The target is a HotDog ACOT-type domain-containing protein.

Target sequence: MVNGPDHAPQGPQGAAPSRPRATETRITHIVFPGTTNHHGTLFGGEALSMMDSAAFIAATRYCRRKVVTRHLDAMEFSRPIPQGSLVELIARVVKTGRSSMTVLVELFTEDMYSEKRELGCSGTFVLVALGADGQPTPVPALEAGPT

Starting minibinder sequence: QRPITLKQAIKLVRYFQAKYLKENPEVVEKGELSKKDVKEIRKKTDEYIKENGLIAPKFSDSVFEFLVKMDMDMPIEMKLPKLN

The predicted pose of the binder on its target:
Amino acid sequence: MVNGPDHAPQGPQGAAPSRPRATETRITHIVFPGTTNHHGTLFGGEALSMMDSAAFIAATRYCRRKVVTRHLDAMEFSRPIPQGSLVELIARVVKTGRSSMTVLVELFTEDMYSEKRELGCSGTFVLVALGADGQPTPVPALEAGPT
Amino acid sequence: QRPITLKQAIKLVRYFQAKYLKENPEVVEKGELSKKDVKEIRKKTDEYIKENGLIAPKFSDSVFEFLVKMDMDMPIEMKLPKLN
Repeated sequence: MVNGPDHAPQGPQGAAPSRPRATETRITHIVFPGTTNHHGTLFGGEALSMMDSAAFIAATRYCRRKVVTRHLDAMEFSRPIPQGSLVELIARVVKTGRSSMTVLVELFTEDMYSEKRELGCSGTFVLVALGADGQPTPVPALEAGPT
Repeated sequence: QRPITLKQAIKLVRYFQAKYLKENPEVVEKGELSKKDVKEIRKKTDEYIKENGLIAPKFSDSVFEFLVKMDMDMPIEMKLPKLN
């Protein structure tokens, strides 16, 4: 017998092991005619709105506070997004400040009747967490990568 | 100061883009916005936001350029969006 019985298990008694914060959100949509121009491709403004919603969800799940979008940056448009496509938005919290979360959002198009999938556009959204008083409030620090 | 959503900000950008294209039909015929065109659209949009005491999400230059170049075929007539 070594000192095993005198030591409490680390997990259940001290604190639950830290769970990773949810940092990624995936949302799938169909591109309907009401959101496309007369060429049958998704309006750029509508694409930005979908991406902002995905970023909003990712940031909300990360900090569990009300969030507002403050800044959009690093927009890349790779190709038109046709009517009748599936789109998958992947939003990831990639950086945090004191009260801010930088969310990378990628919008992929996917053909309905094949497995062809391509990046349509991407962008960076900065969202800020708000406290009950409407002022910026701290968010959890992003966990370091695998090391 | 009155905060507006990203969707409302996009509608403002589209309004000033459409107004600019209507006032500059040669740009429509060319089918391209120059850097000068984009700067003018942004200037008018930013002036409206400031003059009306609005707080909008900030677009970087690249995002603003993407938005106005992507949607050049917007309807000819648009009303200013209803804010709040």

All structures and binding outcomes here are computed predictions, not measurements.

## Mutant 1

Val63→Lys + Asp71→Asn makes the binder far less likely to bind, by the model. In the parent sequence, Val63 on helix 4 rests against target Leu72, Asp73 and Met75, while loop residue Asp71 touches target Phe43 and hydrogen bonds to the backbone of target Gly44 and Gly45. The mutant cannot be placed reliably. Burying a lysine or losing the carboxylate could each be responsible.

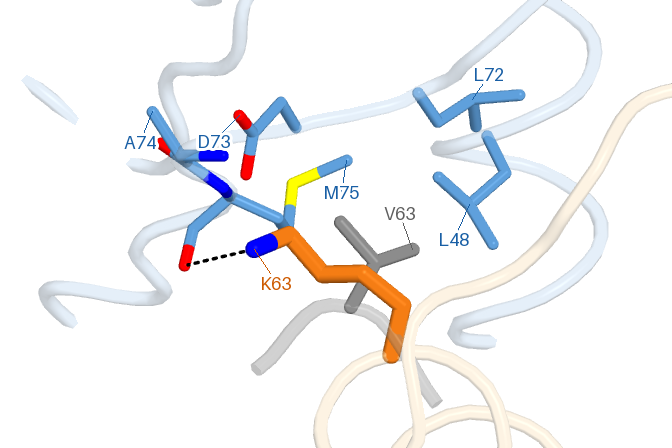
Val63→Lys near target Leu72, Asp73 and Met75, with the old side chain gray, the new one orange and target residues blue. Each close-up shows one of several predicted models, with close polar atoms joined by dashes; the description keeps to bonds found in a majority of the models.

## Mutant 2

With Ile10→Ala, predicted affinity falls. Ile10 reaches from helix 1 to target Gly45 and Leu48, whereas alanine makes no lasting contact. Binder Leu6 picks up target Leu48 and Phe125, apparently without making up for the lost nonpolar packing.

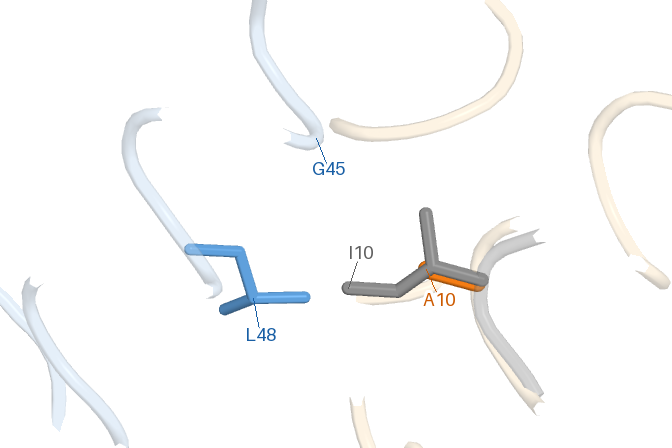
Ile10→Ala beside target Gly45 and Leu48.

## Mutant 3

Arg14→Thr + Leu67→Asp is predicted to bind worse. Arg14 on helix 1 only grazes target Phe43 and Gly45, and threonine has no steady partner. Asp67 on helix 4 still meets target Leu48, but sets a charge against a hydrophobic side chain, a plausible cause that this pairing cannot isolate.

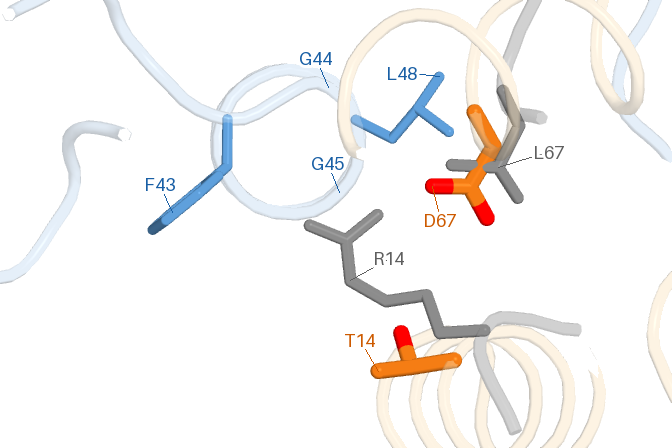
Arg14→Thr and Leu67→Asp with target Phe43, Gly45 and Leu48.

## Mutant 4

Leu6→Trp + Phe66→Ile makes the modelled interaction much weaker. Leu6 on helix 1 originally lies against target Asp52 and Leu72, and Phe66 on helix 4 spans target Gly44, Leu48, Met75 and Phe77. No dependable arrangement emerges for the mutant. Tryptophan may be too bulky, though the branched isoleucine could also fit poorly.

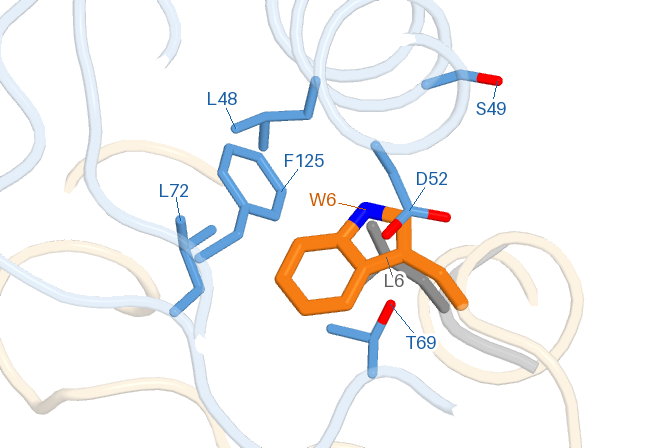
Leu6→Trp among target Leu48, Asp52, Leu72 and Phe125.

## Mutant 5

After Leu67→Arg + Asp71→Glu, predicted affinity falls sharply, and the binder's position becomes uncertain. Arginine brings a charge to the position facing target Leu48. Glutamate preserves the acid but may be too long for the hydrogen bonds to the target's Gly44 and Gly45 backbone.

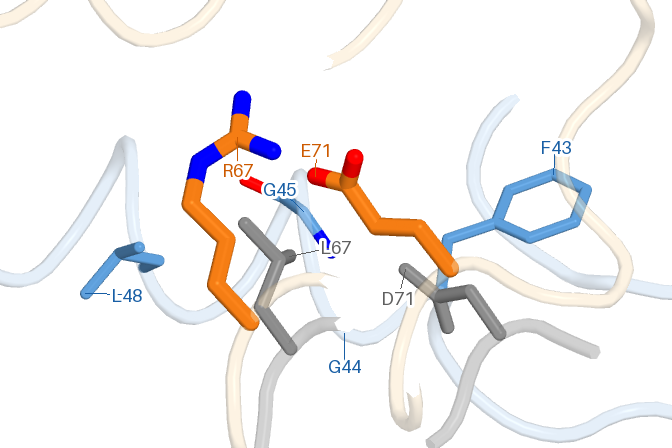
Leu67→Arg and Asp71→Glu near target Phe43, Gly44, Gly45 and Leu48.

## Mutant 6

Leu67→Pro + Asp71→Ile is predicted to bind far worse, with no trustworthy complex to inspect. Proline probably distorts helix 4 where it meets target Leu48, and an isoleucine side chain cannot hydrogen bond to the target's glycines. Either could account for the loss.

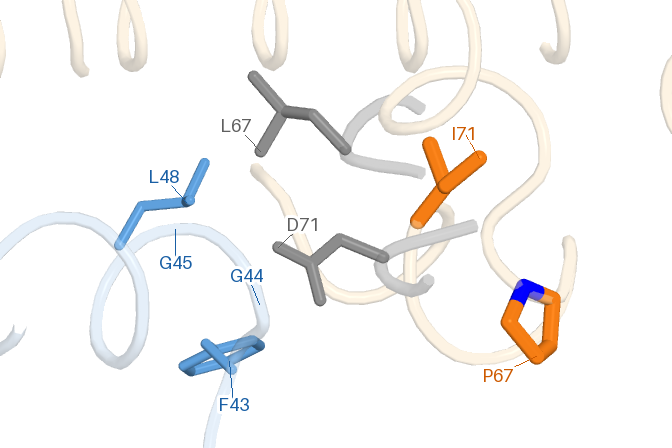
Leu67→Pro and Asp71→Ile, overlaid on the parent's pose, with target Phe43, Gly44, Gly45 and Leu48.

## Mutant 7

Leu6→Met + Lys58→Phe leaves predicted affinity about level. Methionine keeps the contacts with target Asp52 and Leu72 and adds Thr69. In the binder's loop, Phe58 leans on target His71 in place of a hydrogen bond to it. The backbone pairing with target Arg70 and Leu72 survives, which may explain why such a different side chain is tolerated.

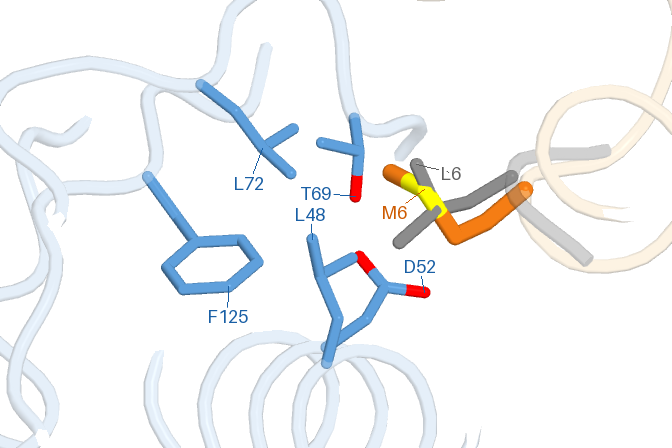
Leu6→Met beside target Asp52, Thr69 and Leu72.

## Mutant 8

With Glu23→Lys, the binder is about as likely to bind, by the model. Neither side chain at this helix 1 position engages the target, so the charge reversal is presumably too remote to matter.

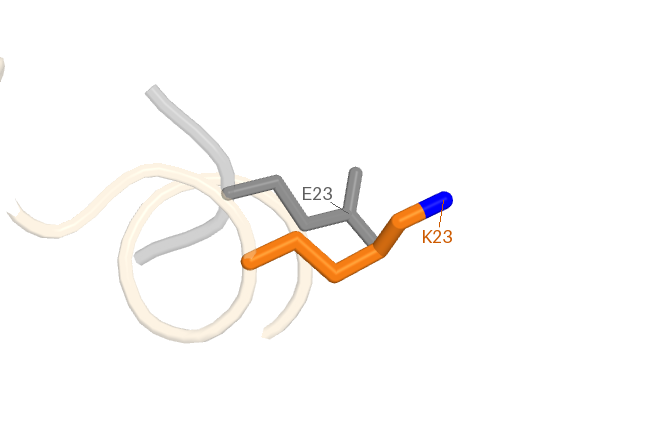
Glu23→Lys, with no target residue near enough to show.

## Mutant 9

Phe66→Leu leaves the modelled interaction essentially as strong. Leucine retains target Met75 but gives up Gly44, Leu48 and Phe77. The ring's broad contact therefore seems less important than it looks.

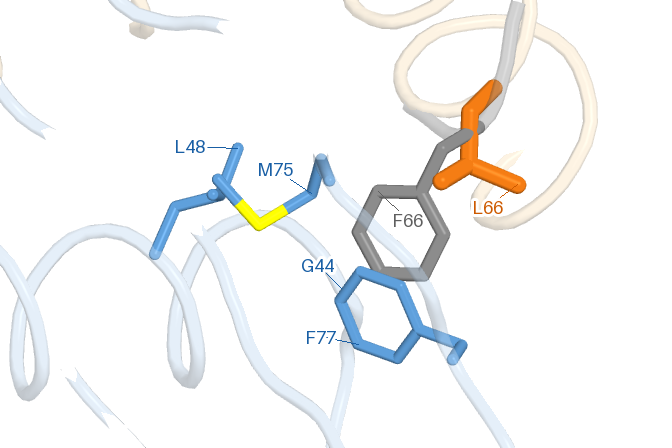
Phe66→Leu with target Gly44, Leu48, Met75 and Phe77.

## Mutant 10

Phe59→Leu is predicted to bind about equally well. Either loop residue covers target Leu72, suggesting that a smaller hydrophobic group suffices. Neighbouring binder Lys58 trades its hydrogen bond to target His71 for simple packing. The starting design remains the parent sequence.

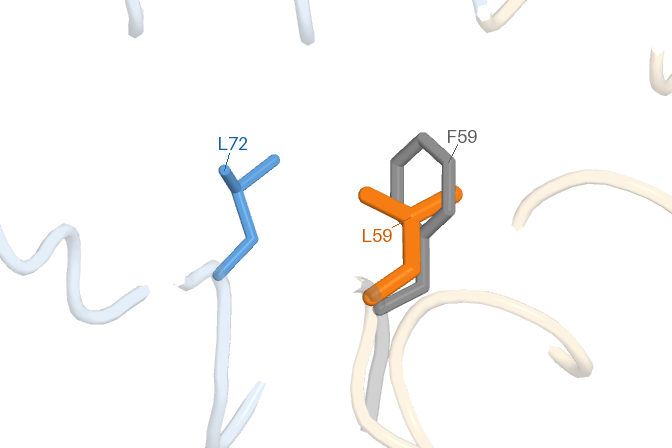
Phe59→Leu against target Leu72.

## Mutant 11

With Lys58→Ser + Met74→Ile, predicted affinity rises. Serine preserves the backbone pairing with target Arg70 and Leu72, and its hydroxyl adds hydrogen bonds to target His71 and the Arg70 backbone. Ile74, in a later loop, sits on target Phe43 as methionine does. The new bonds are the likelier explanation, although neither substitution is tested alone. Both enter the parent sequence.

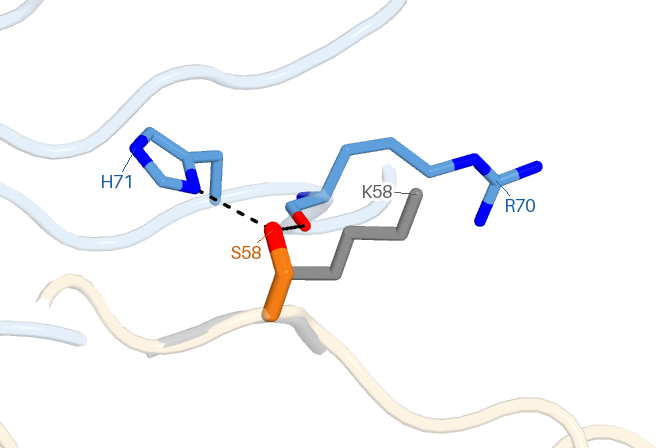
Lys58→Ser beside target Arg70 and His71.

## Mutant 12

Phe66→Lys + Ile74→Phe makes little difference to predicted affinity. Lysine exchanges the ring's packing for a hydrogen bond to the target's Met75 backbone and a salt bridge with target Glu76. Phe74 reaches target His38 as well as Phe43, while other contacts lapse, including that of binder Leu67 with target Leu48. Gains and losses may cancel, and neither substitution is kept.

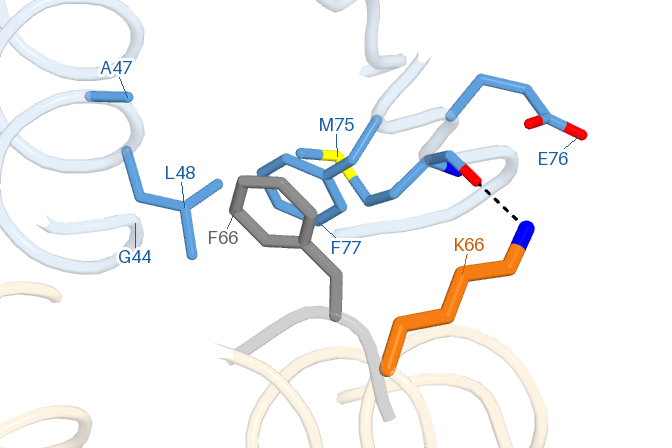
Phe66→Lys near target Leu48, Met75, Glu76 and Phe77.

## Mutant 13

Met70→Asn + Ile74→Tyr strengthens the modelled interaction. Met70 on helix 4 presses against target Gly44 and Phe77, which asparagine merely brushes. Tyrosine stays on target Phe43, while binder Ile10 gains contact with target Gly45 and binder Val63 with target Leu48. Aromatic pairing or closer seating of the helices may help, but the contacts do not settle which substitution matters. This mutant becomes the parent sequence.

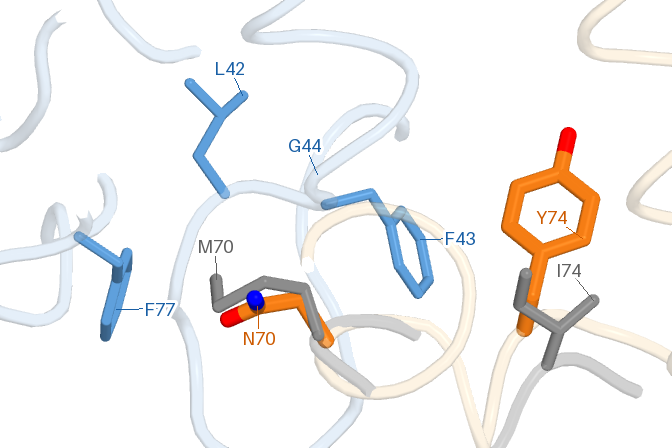
Met70→Asn and Ile74→Tyr with target Phe43, Gly44 and Phe77.

## Mutant 14

Leu6→Val is predicted to bind far better. Valine holds target Asp52 and Leu72 and adds Thr69. Methionine also reaches that threonine in mutant 7, without benefit, so this contact is an unlikely explanation by itself. The shorter side chain may instead let the binder settle: its Arg14 now forms a salt bridge with target Glu46, its Ser62 meets target Met75, and its Phe66 reaches target Ala47. Binder Ser58 loses its side-chain bond to target Arg70. Valine is carried forward.

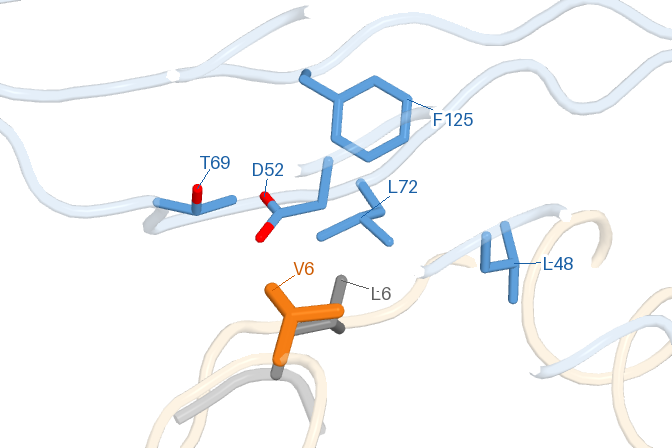
Leu6→Val among target Asp52, Thr69 and Leu72.

## Mutant 15

Ser60→Gln + Asp73→Tyr is less likely to bind, by the model. In the parent sequence, loop residue Ser60 pairs backbones with target Leu72 and hydrogen bonds to target Asp73; glutamine does neither. The binder's own Asp73 lies against target Asn37 and His38 and bonds to the latter's backbone, whereas tyrosine shifts to target Phe43. Either loss could outweigh a new salt bridge from binder Lys7 to target Asp52.

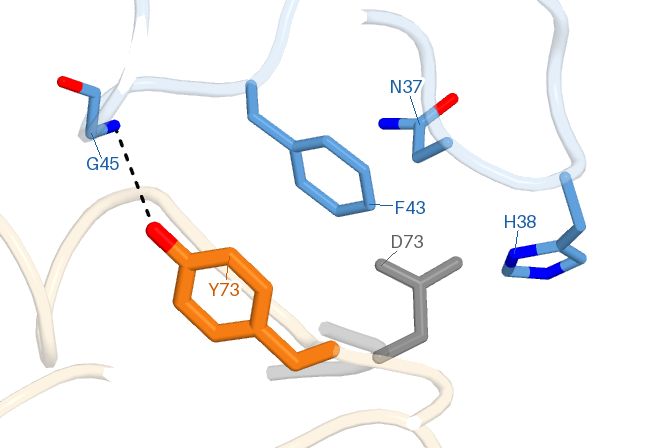
Binder Asp73→Tyr near target Asn37, His38 and Phe43.

## Mutant 16

With Arg14→Pro + Tyr74→Met, the modelled interaction gets weaker. Proline removes the salt bridge to target Glu46 and may bend helix 1. Methionine still touches target Phe43, though without an aromatic ring, so both substitutions may contribute. Neither is retained.

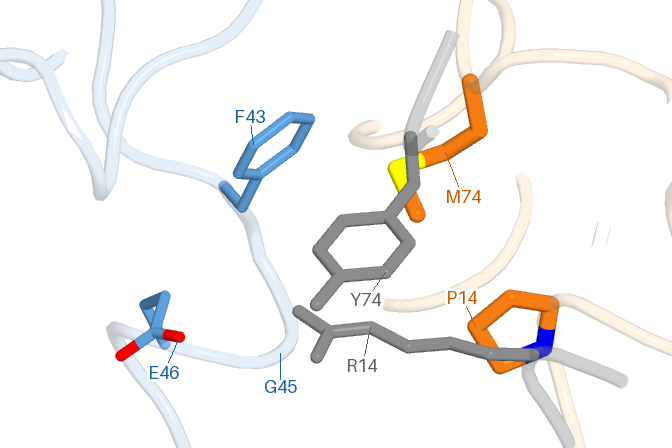
Arg14→Pro and Tyr74→Met with target Phe43, Gly45 and Glu46.

## What the target favors

The best predicted design is mutant 14, carrying Leu6→Val + Lys58→Ser + Met70→Asn + Met74→Tyr. It is predicted to bind far better than the starting design, and its interface is modelled with confidence.

Final sequence: QRPITVKQAIKLVRYFQAKYLKENPEVVEKGELSKKDVKEIRKKTDEYIKENGLIAPSFSDSVFEFLVKNDMDYPIEMKLPKLN

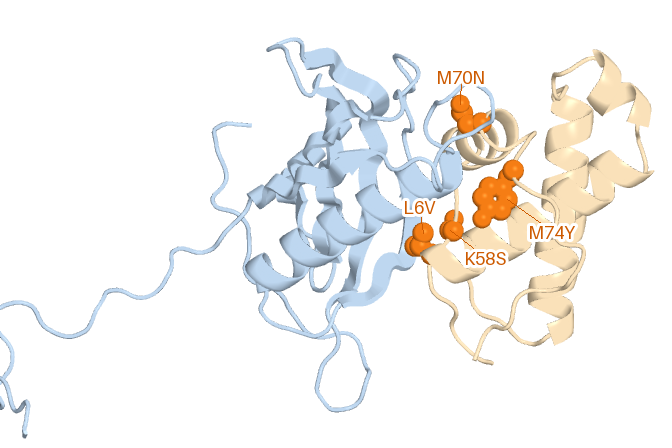
The final complex, with the target pale blue, the binder pale orange and side chains that differ from the start as orange spheres.

The predictions favor a binder loop at positions 58 to 60 that pairs its backbone with target Arg70 and Leu72. Serines at 58 and 60 add hydrogen bonds to target His71 and Asp73, with phenylalanine or leucine between them. Around target Gly45, Leu48 and Leu72, they favor nonpolar side chains at binder positions 10, 63 and 67, and a compact valine at 6, the clearest gain from a single substitution.

Aspartate at binder position 71 appears worth preserving for its bonds to target Gly44 and Gly45. Every mutant replacing it is predicted to bind far worse, though each also carries another substitution. The favored design also sets Tyr74 on target Phe43, Arg14 against target Glu46 and its Asp73 beside target His38. Binder position 66 is more permissive, and 70 need not be hydrophobic.

The predictions argue against trimming binder Ile10 to alanine. Less certainly, because the evidence comes from paired substitutions, they disfavor charge at 63 or 67, tryptophan at 6, larger residues at 60 or 73, and proline within the contacting helices.